Q: The target is the colicin transporter, possibly just one domain of it: MFLWISGFLKGDVEDDSLKYELTVRPQFEALVMGCLGWKSLDESADGEWLLTDEQVQQIAIALNERLPTELDLFIGVRE

The starting minibinder is: NLEQEERRFILASLRKIVKFRIDYVEEKIAGLDEGDERYKKYEELLKRLESLLERLYEIRKMEEIDEELFEEILEIEEEYRRIVREIHKV

The predicted pose of the binder on its target:
Amino acid sequence: MFLWISGFLKGDVEDDSLKYELTVRPQFEALVMGCLGWKSLDESADGEWLLTDEQVQQIAIALNERLPTELDLFIGVRE
Amino acid sequence: NLEQEERRFILASLRKIVKFRIDYVEEKIAGLDEGDERYKKYEELLKRLESLLERLYEIRKMEEIDEELFEEILEIEEEYRRIVREIHKV
């Protein structure tokens, strides 16, 4: 199981297709979970969760990554 | 009004992640040999997801999301999250 970020167009638009994805590398997993207040992947692995603007900023810093703020970003657990 | 906007935002968000999960399960099925015991388990979960998405699209077409419809959206979200936990156990 691993963390991944998905991005979709904002709002109630007709295009529901995935526009962005990022797999969180294992070395950054604990930092990203800290941003979310998650204690383990198993406890929080029940789908995708919308990231707040603050969480997006914190995760971008933790990953040293530019995240597309023009999208609605979700984080979840994958196999 | 703001209440309707919030309800429509929640509906749209749920619609997107359910559709993503349908695509995810379809990819899992496509990678399985026909004799794999997981094939039937994924197919059952896929049908449940498709039912949820169909209902979300029906609600989207309505002019107003009243209290009963909003309660239904929340129930669909709860069912979605149960399905995801079942997917992780397959």

A: All the structures and changes in binding described here are computed, not measured.

Q: Do the binder mutations F to W at position 9, R to F at 81 and H to T at 88 leave predicted affinity intact?

A: No, it drops sharply. In the starting design, F9 on helix 1 rests against the target's L50, while R81 and H88 on helix 3 hydrogen-bond to the backbone of the target's A45–E48 loop. The variant has no reliable placement, and no single mutation can be blamed.

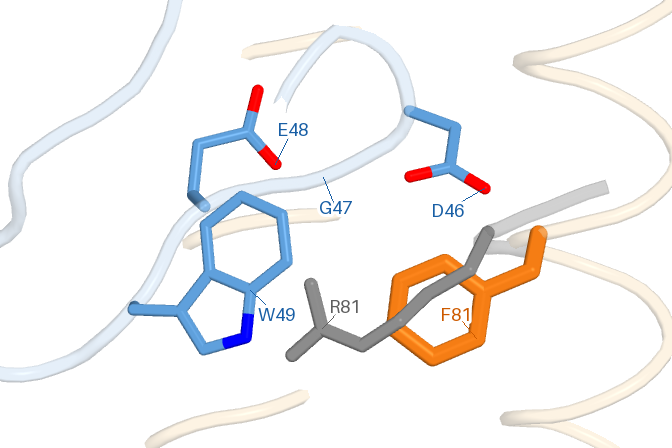
R to F at position 81 beside target D46, E48 and W49, with the old side chain gray, the new one orange and target residues blue. Dashes in these pictures mark polar contacts in a single prediction; some don't hold up in repeat predictions, and the text doesn't count them.

Q: Which direction does predicted binding move with D to S at position 66?

A: It stays about flat. Neither side chain at this binder loop position makes steady contact with the target.

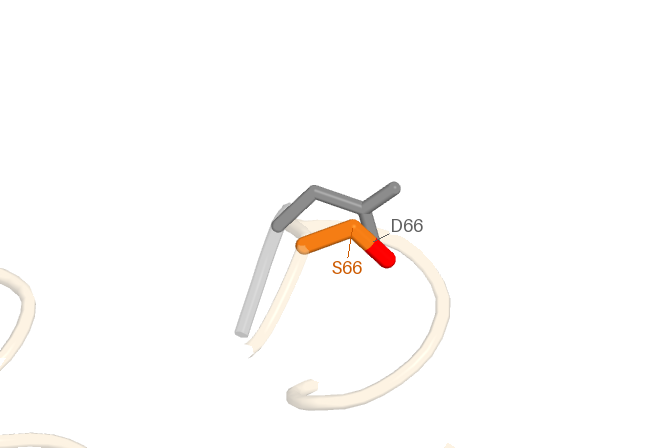
D to S at position 66, with no target residue close enough to draw.

Q: Would K to F at position 16 be expected to bind better or worse than the working design?

A: Worse. The ring still touches the target's F8 and D16 from helix 1, but cannot make lysine's hydrogen bonds to the target backbone at L9 and G11, which probably explains the loss.

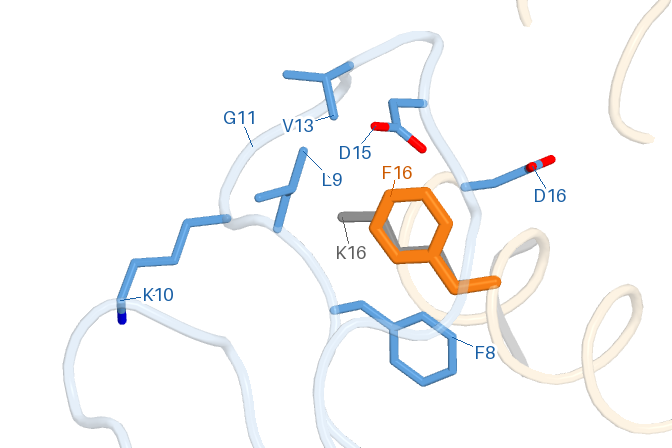
K to F at position 16 near target F8, L9, G11 and D16.

Q: Tell me whether R to Y at position 81 affects predicted binding.

A: It seems to: binding weakens greatly, and the model finds no convincing pose. Arginine lies against the target's D46 and W49 and donates hydrogen bonds to the D46 and E48 backbone, a role tyrosine apparently cannot fill.

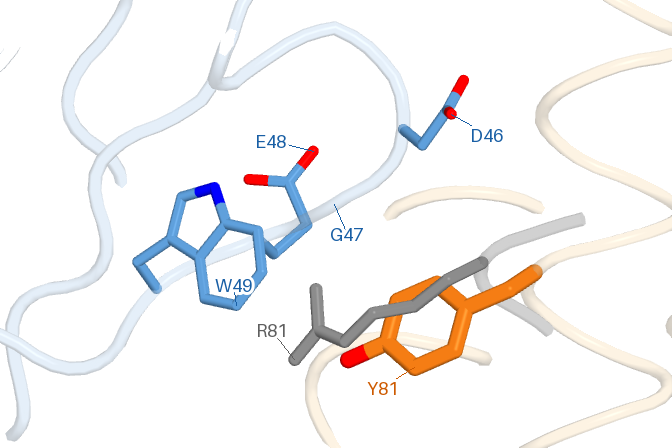
R to Y at position 81 beside target D46, E48 and W49.

Q: Does predicted affinity survive S to F at position 13?

A: No, it drops. Both side chains meet the target's F74 from helix 1, so the contacts don't explain it, though the ring may be too bulky here.

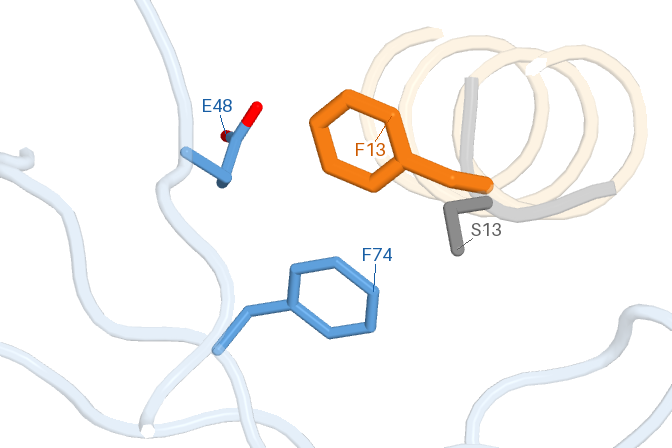
S to F at position 13 near target E48 and F74.

Q: Which way does modelled binding go with Y to R at position 24, R to D at 81 and R to L at 85?

A: Steeply downward, with no trustworthy pose. Beforehand, the binder's Y24 touches the target's R78, and both helix 3 arginines touch its D46. The new R24 and D81 could each face a like charge, but their effects cannot be separated.

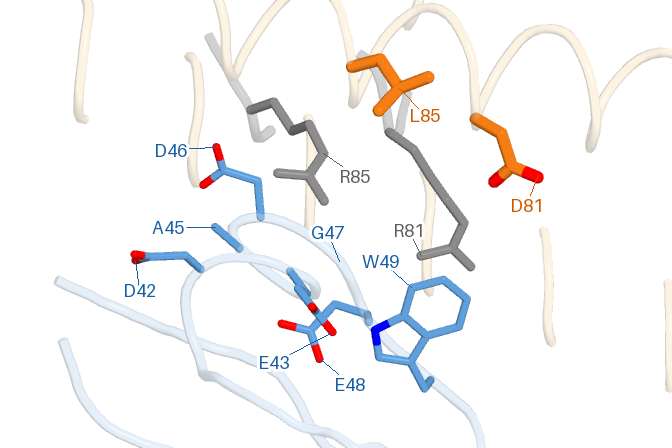
R to D at position 81 and R to L at 85 near target D46, E48 and W49.

Q: Would A to S at position 12, R to I at 15 and Y to S at 24 be predicted to bind better or worse?

A: Worse. On helix 1, S12 only grazes the target's G11 and D12, and I15 gives up arginine's salt bridges to target D12 and D16 and its hydrogen bond to the V13 backbone. S24 gains a hydrogen bond to target R78. The lost charge pairs are plausible causes, though not isolated.

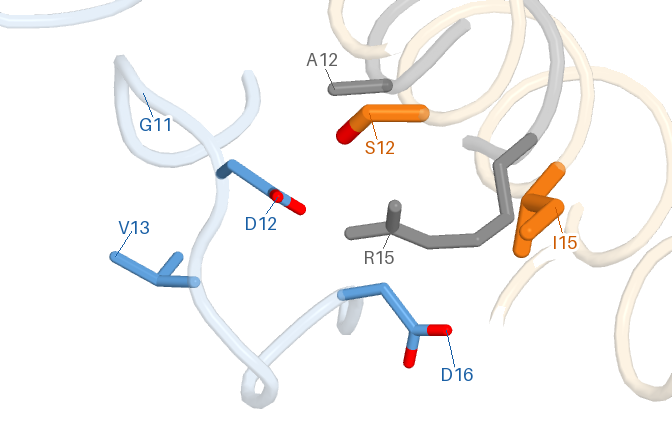
R to I at position 15 and A to S at 12 near target G11, D12, V13 and D16.

Q: Tell me whether E to S at position 6, I to V at 17 and F to S at 20 affect computed binding.

A: They seem to: it improves greatly, and this becomes the working design. All lie on helix 1. Position 6 has no steady contact either way, and V17 keeps isoleucine's contacts with the target's E48 and F74. Where F20 met target W4 and E48, S20 touches F8 and hydrogen-bonds to R78. Smaller side chains may let the helix settle better, but the credit belongs to the set.

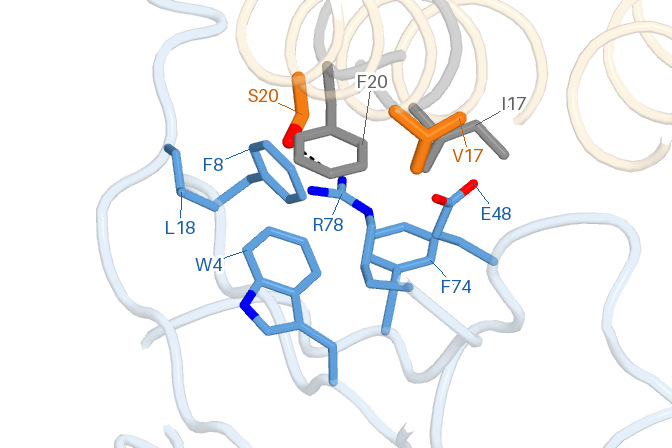
F to S at position 20 and I to V at 17 near target W4, F8, E48, F74 and R78.

Q: Does Y to R at position 57 leave predicted affinity intact?

A: No, it falls. On helix 2, tyrosine only brushes the target's D16, whereas arginine forms a salt bridge with it. However, the binder's R15 and K16 lose their packing against D16, so the newcomer may disturb existing partners.

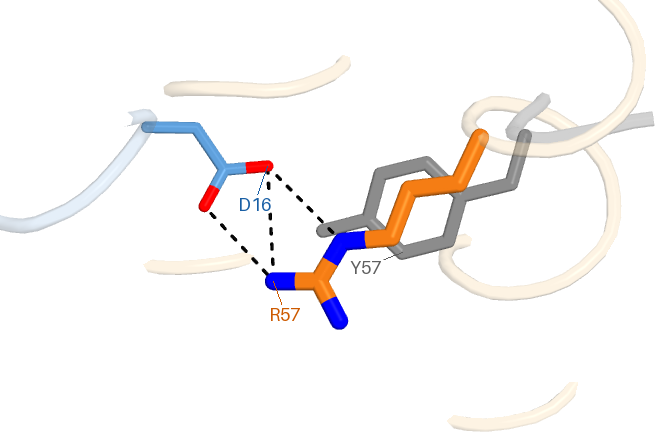
Y to R at position 57 beside target D16.

Q: Where does predicted binding move with R to K at position 15?

A: Downward. Lysine keeps the salt bridge to the target's D16 but loses the links to its D12 and V13 backbone. Charge alone seems insufficient, since arginine's broad tip can engage several partners at once.

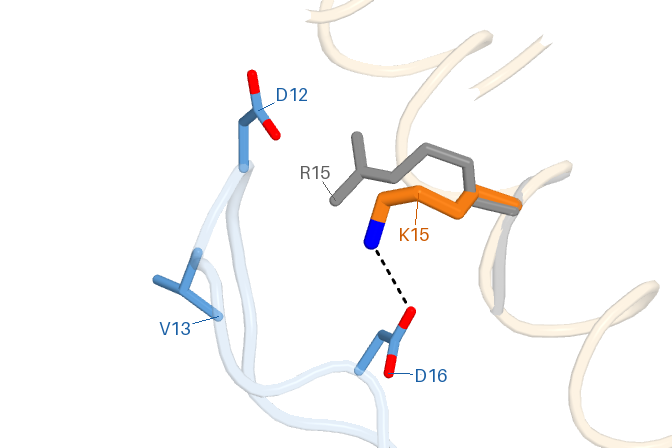
R to K at position 15 near target D12, V13 and D16.

Q: Is R to P at position 15 expected to bind better or worse than the working design?

A: Worse. Proline makes none of arginine's polar contacts and scarcely reaches the target's D16. It may also distort helix 1.

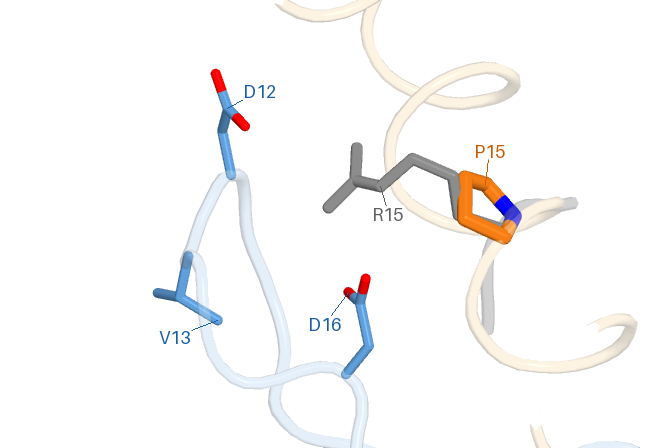
R to P at position 15 near target D12, V13 and D16.

Q: Tell me whether R to K at position 82 affects predicted binding.

A: It doesn't appear to, and the working design stands. Although next to R81 on helix 3, neither side chain steadily engages the target.

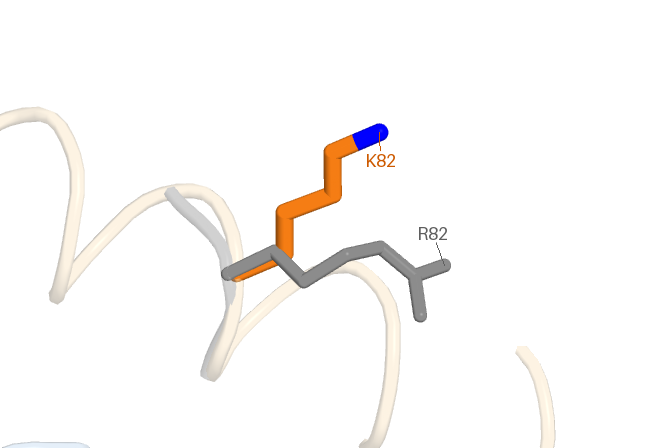
R to K at position 82, with no target residue close enough to draw.

Q: Does modelled affinity hold with F to M at position 9, Y to E at 24 and Y to F at 57?

A: No, it drops. M9 leaves the target's L50 for its G11 and D12. E24 gains a salt bridge to target R78 but loses tyrosine's hydrogen bond to the E79 backbone. F57, like tyrosine, just skims target D16. Which mutation costs most is unresolved.

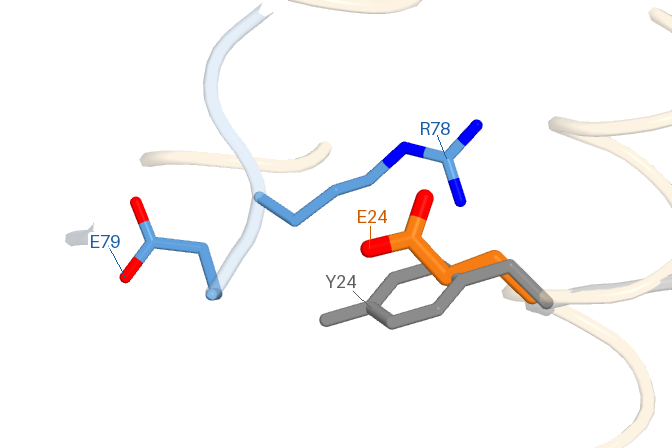
Y to E at position 24 beside target R78 and E79.

Q: Which direction does predicted binding take with R to Y at position 81, now in the updated working design?

A: Far downward. Tyrosine sits against the target's D46 and G47, but arginine's salt bridge and backbone hydrogen bond to D46 disappear, as does its contact with W49. This loop seems to need more than shape.

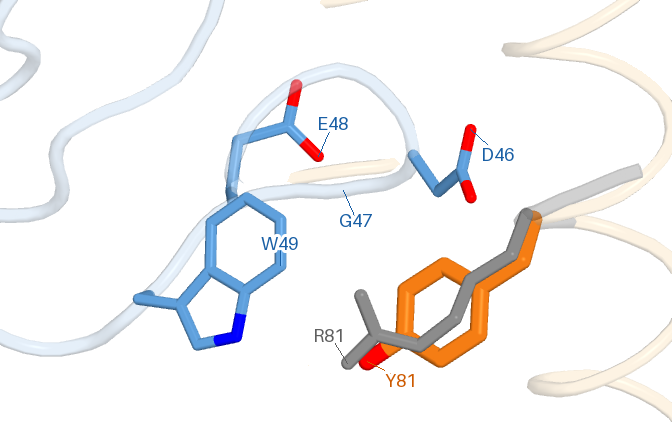
R to Y at position 81 near target D46, G47 and W49.

Q: Would V to S at position 17 be predicted to bind better or worse?

A: Much worse. Serine gains a hydrogen bond to the target's E48 backbone but loses valine's contact with its F74. Isoleucine also reaches that ring, which suggests the site needs a nonpolar side chain.

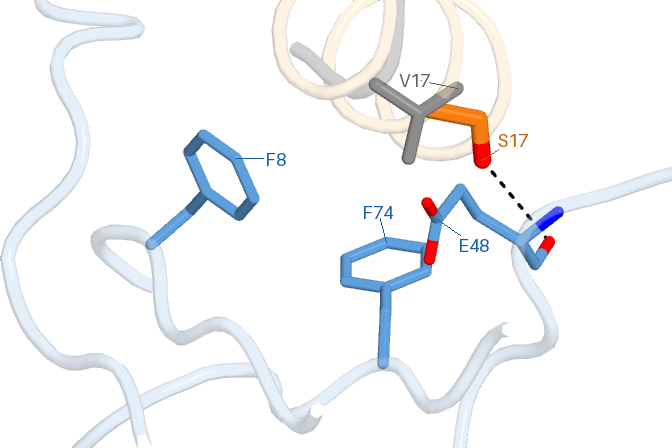
V to S at position 17 near target F8, E48 and F74.

Q: Tell me whether Y to N at position 24 affects computed binding.

A: It seems to: binding improves, and the mutation joins the working design. Asparagine still touches the target's R78 but gives up the hydrogen bond to its E79 backbone. The binder's K28 takes over that bond, and its R21 gains a salt bridge to E79. Removing the ring may give these neighbours access.

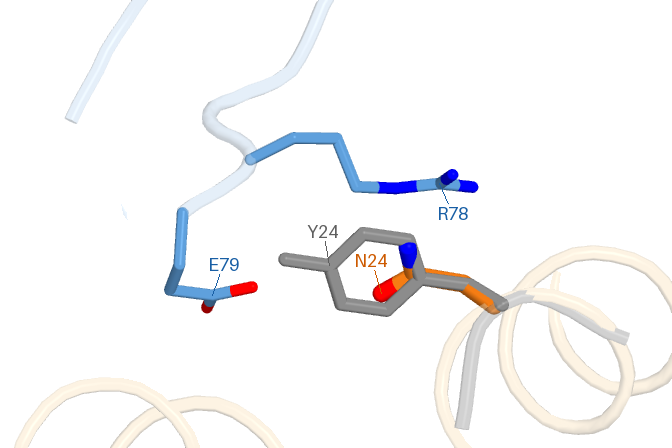
Y to N at position 24 beside target R78 and E79.

Q: With N24 in place, does R to P at position 15 leave predicted affinity intact?

A: No, it drops. Arginine's bonds to the target's D12, V13 and D16 vanish again. The binder's R60 switches its salt bridge from D12 to D16, apparently without compensating.

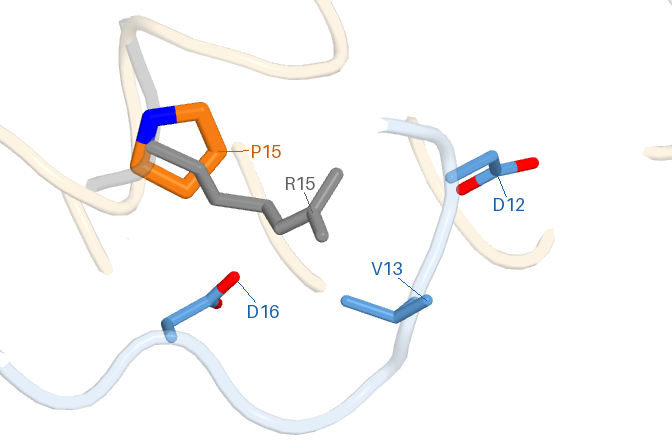
R to P at position 15 beside target D12, V13 and D16.

Q: Which design is best overall?

A: The one carrying E to S at position 6, I to V at 17, F to S at 20 and Y to N at 24. It is predicted to bind far better than the start, with a confidently modelled interface.

Its sequence is: NLEQESRRFILASLRKVVKSRIDNVEEKIAGLDEGDERYKKYEELLKRLESLLERLYEIRKMEEIDEELFEEILEIEEEYRRIVREIHKV

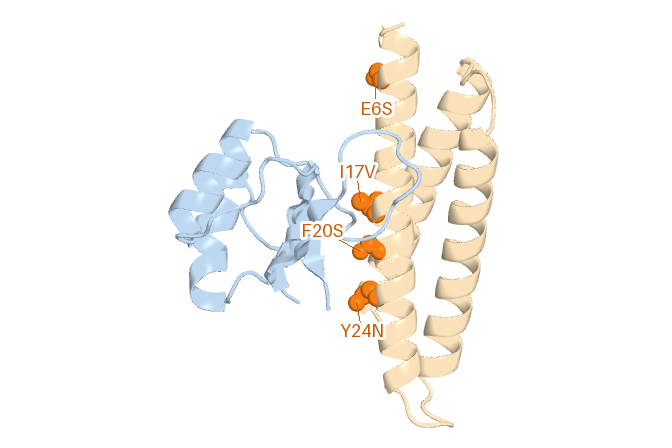
The final complex, with the target pale blue, the binder pale orange and side chains that differ from the start as orange spheres.

Q: What does this target want from a binder?

A: The predictions favor basic side chains against its acidic loops: arginine at binder position 15 for target D12 and D16, lysine at 16 for the L9 and G11 backbone, and arginine at 81 for D46. Beside target F74, they favor nonpolar valine at 17 and serine over phenylalanine at 13. Near target R78, they favor asparagine at 24 and serine at 20, though the latter is never tested alone. The binder's F9, R21, K28, R60, Y80, R85 and H88 add modelled contacts whose individual worth is unknown.

They disfavor aromatic rings at 13, 16 and 81, serine at 17, lysine or proline at 15, and arginine at 57. A new salt bridge or hydrogen bond is no guarantee of a predicted gain when existing contacts are lost, and the swaps away from the interface, at 66 and 82, change little.